The starting design was a nanobody (VHH) modelled against an HTH asnC-type domain-containing protein from the TACK group, with all three CDR loops resting on a surface of strands, loops and the end of a helix. All structures and binding changes were computed, and none was measured in the laboratory. Residues were numbered sequentially along each chain, without an antibody scheme.

The target sequence was: MYRDKTDEKILEFLQKDSRESFVEIGKKLKLSESAIRRRVKNMVDNGTIEKFTVQVGEANSTSAIVLVSVDSSIDTSKVSTKLTKLNAVKTVYEITGQYDICVIVRAPNITEINKCIDDLRKIPGVIDTNTVIILKTIT

The starting binder sequence was: EVQLVESGGGLVQAGGSLRLSCAASGSISDILAMGWYRQAPGKQRVVVASISIFGNPIYSNSVKGRFTISRDNAKNTVYLQMNSLKPEDTAVYYCWLRGPGRLDYWGQGTQVTVSS

The predicted pose of the binder on its target:
């Protein structure tokens, strides 16, 4: 997929702060606001920008990494797909190594994390889980 | 060392039933899953059914509704109740056990023959 250097720079600014105005981005790149707006619209239309969202700070939330082993007789992606449908599951990675899947879970408290793990264990094909509570996130 | 001992195979007429059992013994601290695979002559060994430590069974489509897998955790034993048997169920049935670290253990196999 081709991506020109101007579009790459626009994406860098928006990934750092997506509320930065197109006027200010234009000043930094020596382009008009309308040129920036047109480029961003094109990137949305062609799927280069998938969506604009917000990251919500959840004080008093608990996060966990859940490592999952899957029965070798079943397609790992079938388990991964079902995992994405659980409420507390934020991200599902299919990984190499000792485990097959890494799941990022976030919930209001440990009790809700445990409920999510119980539900996860009910999925056909899940044969082992290892839960690691995230104590602190540093960005 | 882990040993898997199968029993319950044999010859049965179509429409009949058999119950396979497999007992695990030896130095296993955790059993993550147990189950059954089968291998018909000239074919690959394929899954029949498995059941995880969490009690959730998986069945192949060809046996769903006819076979029931269960386990007795106190005895480290897995059972396969095979009902409504068909000639295409004829195969060597292998007990399978998944331990920690992705270690697989296999039984010696037991013959099941379904006559028409």
């Amino acid at each position: 997929m081709y991506r020109d250097k101007t579009d790459e720079k626009i994406l860098e600014f928006l990934q750092k702060d997506s509320r930065e105005s197109f006027v200010e981005i234009g000043k930094k790149l020596k382009l008009s606001e309308s040129a920036i707006r047109r480029r961003v619209k094109n990137m949305v239309d062609n799927g280069t920008i998938e969506k604009f969202t917000v990251q919500v700070g959840e004080a008093n939330s608990t996060s966990a990494i859940v490592l999952v082993s899957v029965d070798s007789s079943i397609d790992t992606s079938k388990v991964s797909t079902k995992l994405t449908k659980l409420n507390a599951v934020k991200t599902v990675y299919e990984i190499t190594g000792q485990y097959d899947i890494c799941v990022i879970v976030r919930a209001p408290n440990i009790t809700e994390i445990n409920k999510c793990i119980d539900d996860l264990r009910k999925i056909p094909g899940v044969i082992d889980t290892n839960t690691v509570i995230i104590l602190k996130t540093i960005t | 060392e882990v040993q898997l001992v199968e029993s319950g195979g044999g010859l049965v007429q179509a429409g009949g039933s058999l119950r396979l059992s497999c007992a695990a013994s030896g130095s296993i601290s955790d059993i993550l899953a147990m189950g059954w695979y089968r291998q018909a002559p000239g074919k690959q060994r394929v899954v029949v059914a498995s059941i995880s430590i969490f009690g959730n069974p998986i069945y192949s489509n060809s046996v769903k509704g006819r076979f029931t897998i269960s386990r007795d955790n106190a005895k480290n034993t897995v059972y396969l109740q095979m009902n409504s048997l068909k000639p295409e169920d004829t195969a060597v049935y292998y007990c399978w056990l998944r331990g920690p670290g992705r270690l697989d253990y296999w039984g010696q196999g037991t013959q099941v023959t379904v006559s028409s």

Binder residues A33, S52, F54 and R98 gathered around target I127, and binder L32 lay against the adjacent D128. Elsewhere, the binder's S50 and I58 met target D71, its N56 reached target R121 and K122, and its R102 engaged the target stretch from G97 to D100.

The first candidate carried L32I, in the CDR1 leucine that lay against target D128. Benchmarked against the parent sequence, meaning the best design so far, it ranked lower for predicted binding. No reliable pose emerged, although branching closer to the backbone may have fitted this site poorly.

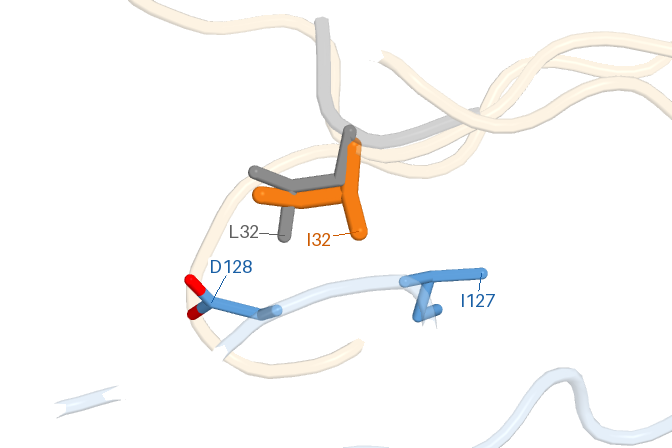
Binder L32I is overlaid on the parent pose beside target I127 and D128, with the old side chain gray, the new one orange and target residues blue. In every panel, a dashed line is a polar contact in that particular model; the description keeps to bonds found in a majority of the models.

The substitution L103E altered a CDR3 leucine that had no consistent contact with the target. Modelling suggested that it loosened binding relative to the parent sequence. The candidate could not be placed with confidence, and the contacts did not explain the loss.

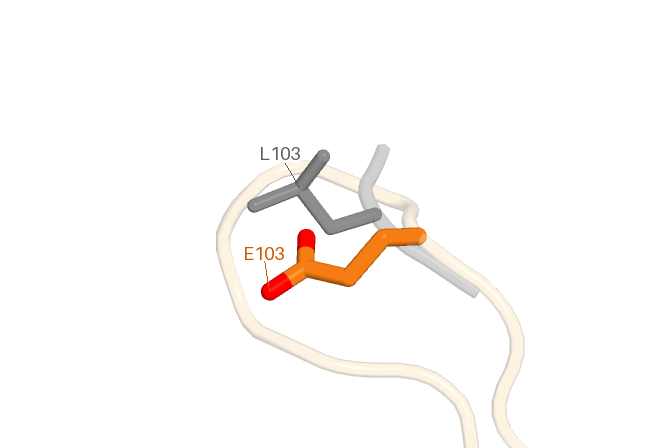
Binder L103E is shown with no target residue close enough to be drawn.

S50T and R102K were introduced together. Binder S50 had hydrogen-bonded to target D71, while R102 had formed a salt bridge with target D100, leaned on Q98 and hydrogen-bonded to the backbone of G97, Q98 and Y99. The prediction was a probable improvement, and both substitutions were carried forward. T50 kept the hydrogen bond and also packed against D71, whereas K102 retained the salt bridge and the bond to G97. The added methyl group plausibly improved the fit while lysine preserved the charge pairing, but neither effect was isolated.

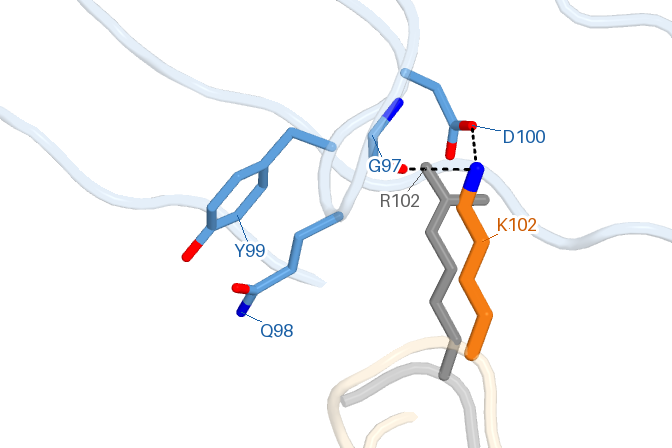
Binder R102K is shown with target G97, Q98, Y99 and D100.

The next candidate combined N56D with K102T. Binder N56 had hydrogen-bonded to the backbone of target R121 and rested against K122, and K102 had engaged target G97 and D100. The candidate was predicted to bind far worse than the parent sequence and had no dependable pose. Losing an amide hydrogen-bond donor, a salt bridge or both could have been responsible.

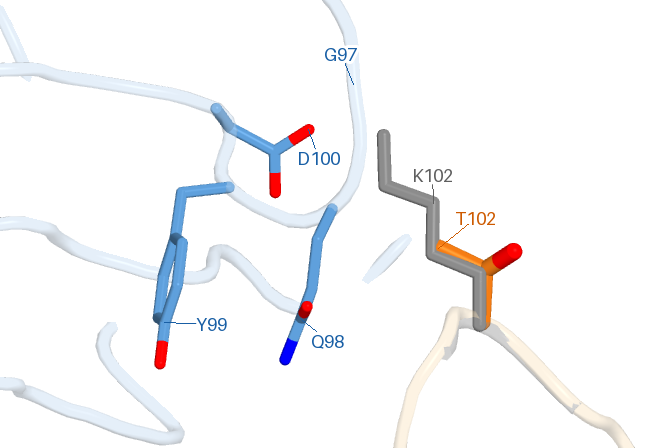
Binder K102T is overlaid on the parent pose beside target G97 to D100.

I53V and F54L changed neighbours in CDR2, where I53 had grazed target I127 and F54 had packed against R121, V126, I127 and D128. On this prediction, the pair would make binding much weaker. The new contacts could not be established, but both side chains became smaller and probably covered the target less well.

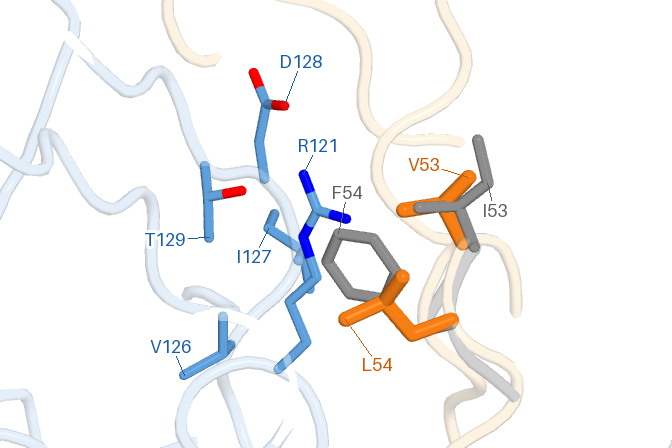
Binder F54L and I53V are overlaid on the parent pose beside target R121 and V126 to T129.

F54Y added a hydroxyl to the same binder ring, which lay across target R121 and V126 to D128. Compared with the parent sequence, it ranked about equally for predicted binding and was not retained. Y54 preserved the packing and gained hydrogen bonds to target R121 and the backbone of T129. These may only have repaid the cost of removing water from the hydroxyl.

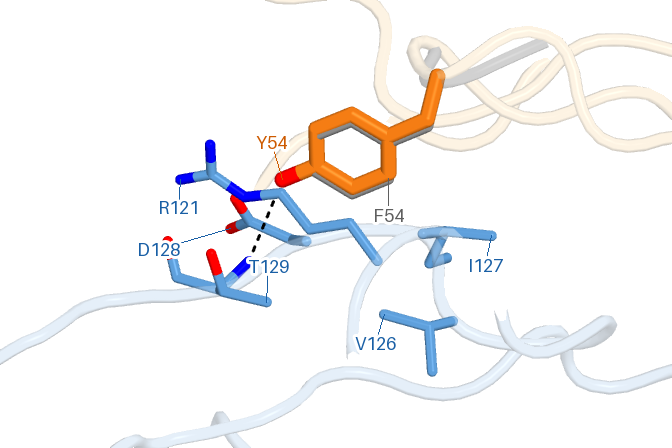
Binder F54Y is shown with target R121 and V126 to T129.

D30K in CDR1 was paired with G101Y in CDR3. D30 had made no lasting contact, and G101 had only brushed target Q98. The modelled complex suggested tighter binding, and this candidate became the parent sequence. K30 formed a salt bridge with target D128, and Y101 packed against Q98. Reversing a negative charge near an acidic residue and supplying a ring where there had been no side chain could each have helped.

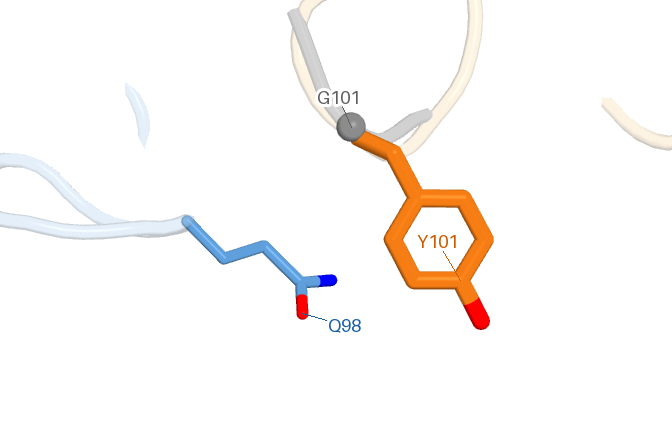
Binder G101Y is shown with target Q98.

S52D and Y101H replaced binder residues that had rested on target I127 and Q98, respectively. The computed result was a probable impairment, and a large one, with no trustworthy pose. A carboxylate beside hydrophobic I127 would be costly to bury, and histidine offered Q98 a smaller ring, but the two explanations could not be separated.

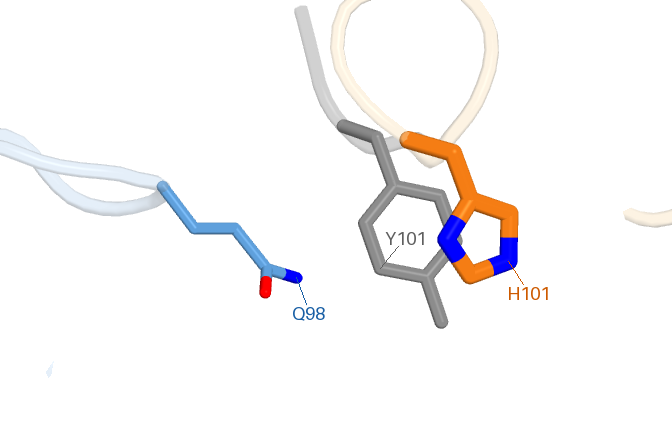
Binder Y101H is overlaid on the parent pose beside target Q98.

L32A was tested with R98G. In the parent sequence, L32 now packed against target I127 and D128, while R98 only skimmed V70, S72 and I127. Together the substitutions were predicted to make the nanobody bind much worse, and its placement became uncertain. Shortening both side chains probably removed cover from I127, and glycine may also have made CDR3 more flexible.

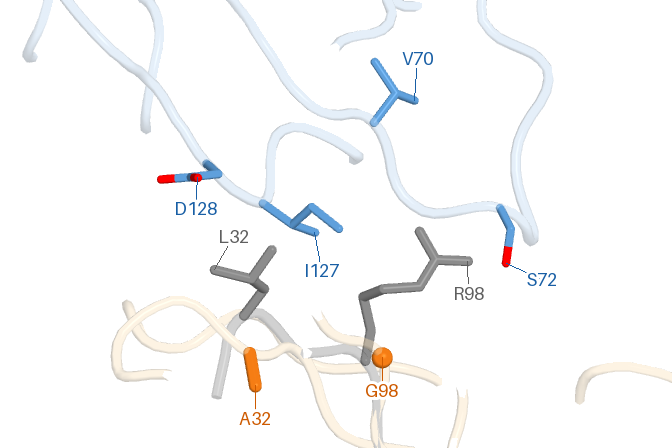
Binder L32A and R98G are overlaid on the parent pose beside target V70, S72, I127 and D128.

Another candidate joined L32Y to T50S, changing the leucine on target I127 and D128 and the threonine that bonded to and packed against target D71. By this prediction, binding would be far weaker than for the parent sequence. Y32 still touched I127 and D128, and S50 kept its hydrogen bond, but it lacked the threonine's packing, and binder Y101 lost its packing on target Q98. The bulkier ring may have shifted the binder, although the missing methyl group could also have contributed.

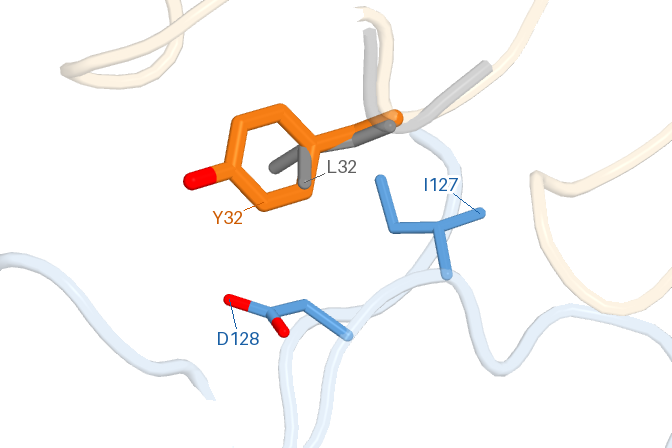
Binder L32Y is shown with target I127 and D128.

F54L was then made alone, replacing the ring that spanned target R121 and V126 to D128. Set against the parent sequence, it ranked far lower for predicted binding and yielded no reliable pose. The loss therefore did not require I53V, and it suggested that leucine could not reproduce the broad, flat contact of the ring.

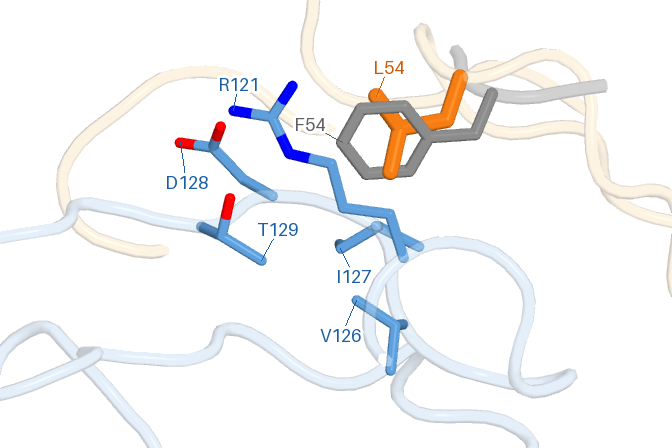
Binder F54L is shown with target R121 and V126 to T129.

A33G removed the CDR1 methyl group that sat against target I127. Modelling indicated greatly loosened binding relative to the parent sequence. No new contacts could be assigned, but glycine may have left a gap beside I127 or made the loop less ordered.

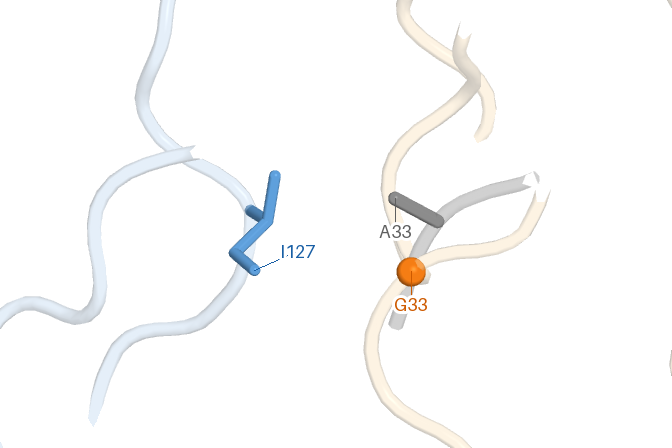
Binder A33G is shown with target I127.

N56D was also tested singly, at the asparagine that bonded to the backbone of target R121 and touched K122. The prediction pointed to a probable severe impairment, with the pose left unresolved. Although the nearby target side chains were positively charged, aspartate could not donate a hydrogen bond to a backbone carbonyl, and that bond may have mattered more than charge attraction.

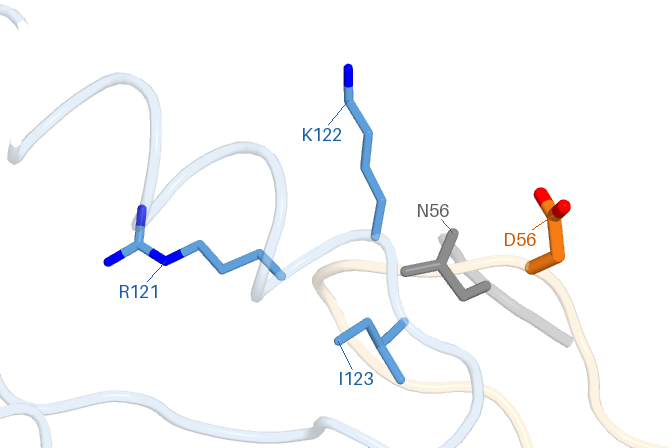
Binder N56D is shown with target R121, K122 and I123.

F54M placed methionine where the binder's ring had covered target R121 and V126 to D128. This candidate was expected to bind far worse than the parent sequence and could not be positioned with confidence. As with leucine, hydrophobicity without an aromatic ring appeared insufficient.

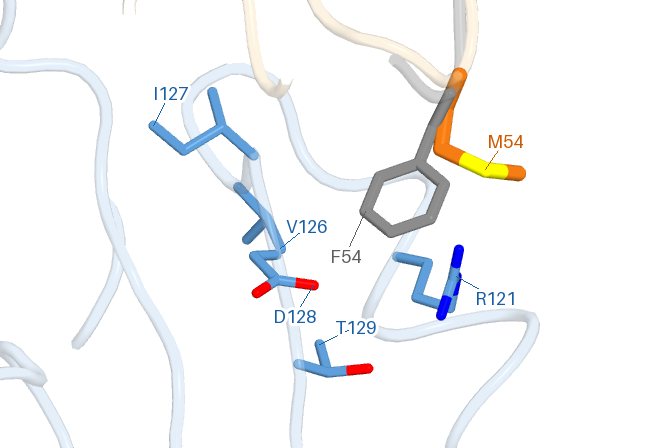
Binder F54M is shown with target R121 and V126 to T129.

F54Y was next combined with R98Y. Binder F54 had occupied its usual patch around target I127, and R98 had lightly touched V70, S72 and I127. On this prediction, the pair would weaken binding greatly, and no credible pose was obtained. Because F54Y had been neutral in an earlier parent sequence, R98Y was the likelier cause, although it was not isolated and the arginine's slight contacts offered little explanation.

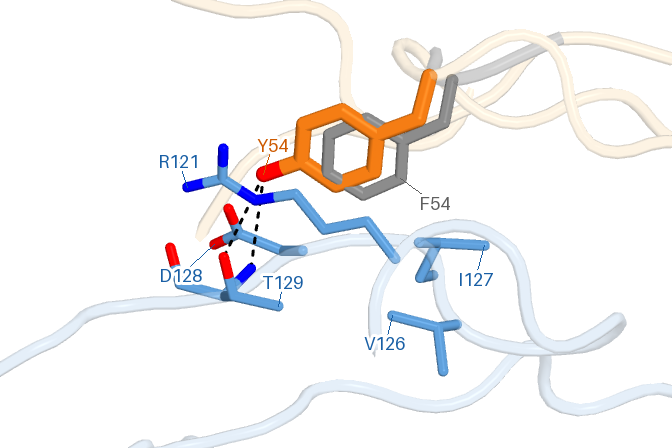
Binder F54Y is shown with target R121 and V126 to T129.

I53Q put an amide in place of the CDR2 isoleucine that had grazed target I127. Benchmarked against the parent sequence, it ranked higher for predicted binding and was kept. Q53 hydrogen-bonded to the backbone of target I127 and to D128, which suggested that this position faced polar groups that isoleucine could not satisfy.

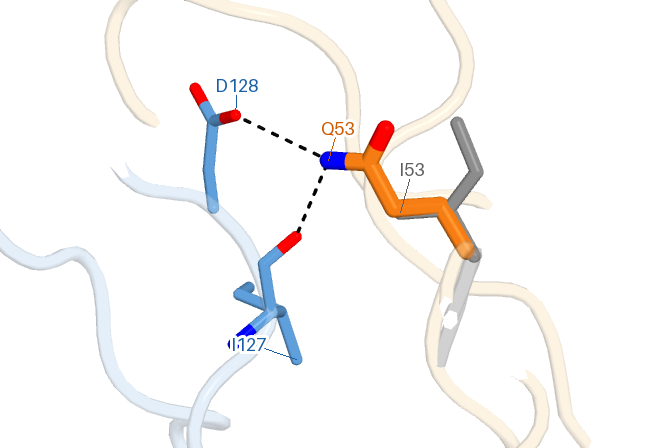
Binder I53Q is shown with target I127 and D128.

This candidate was the best overall, carrying D30K, S50T, I53Q, G101Y and R102K. Its interface was modelled with confidence, and it was predicted to bind far better than the starting design.

The final sequence was: EVQLVESGGGLVQAGGSLRLSCAASGSISKILAMGWYRQAPGKQRVVVATISQFGNPIYSNSVKGRFTISRDNAKNTVYLQMNSLKPEDTAVYYCWLRGPYKLDYWGQGTQVTVSS

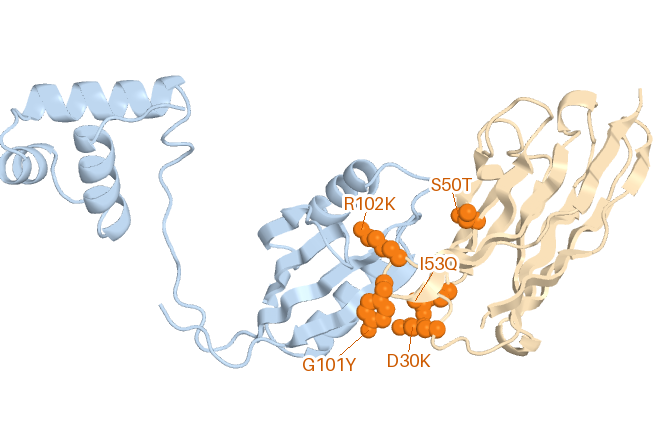
The final complex is shown with the target pale blue, the binder pale orange and the side chains that differ from the start as orange spheres.

Taken together, the predictions favoured close packing around target I127, surrounded by matched polar contacts. At the centre, the binder did best with an aromatic ring at position 54, alanine at 33 and leucine at 32, supported by amides at 53 and 56 that hydrogen-bonded to the target backbone. Further out, the favoured design set lysines at 30 and 102 against target D128 and D100, threonine at 50 against D71 and tyrosine at 101 against Q98, although these gains were seen only in pairs. The predictions argued against non-aromatic replacements for binder F54, glycine at 33, isoleucine at 32 and acidic residues at 56 or 103. Less certainly, because the evidence came from paired substitutions, they also disfavoured aspartate at 52, alanine or tyrosine at 32, and the loss of R98 or of the positive charge at 102.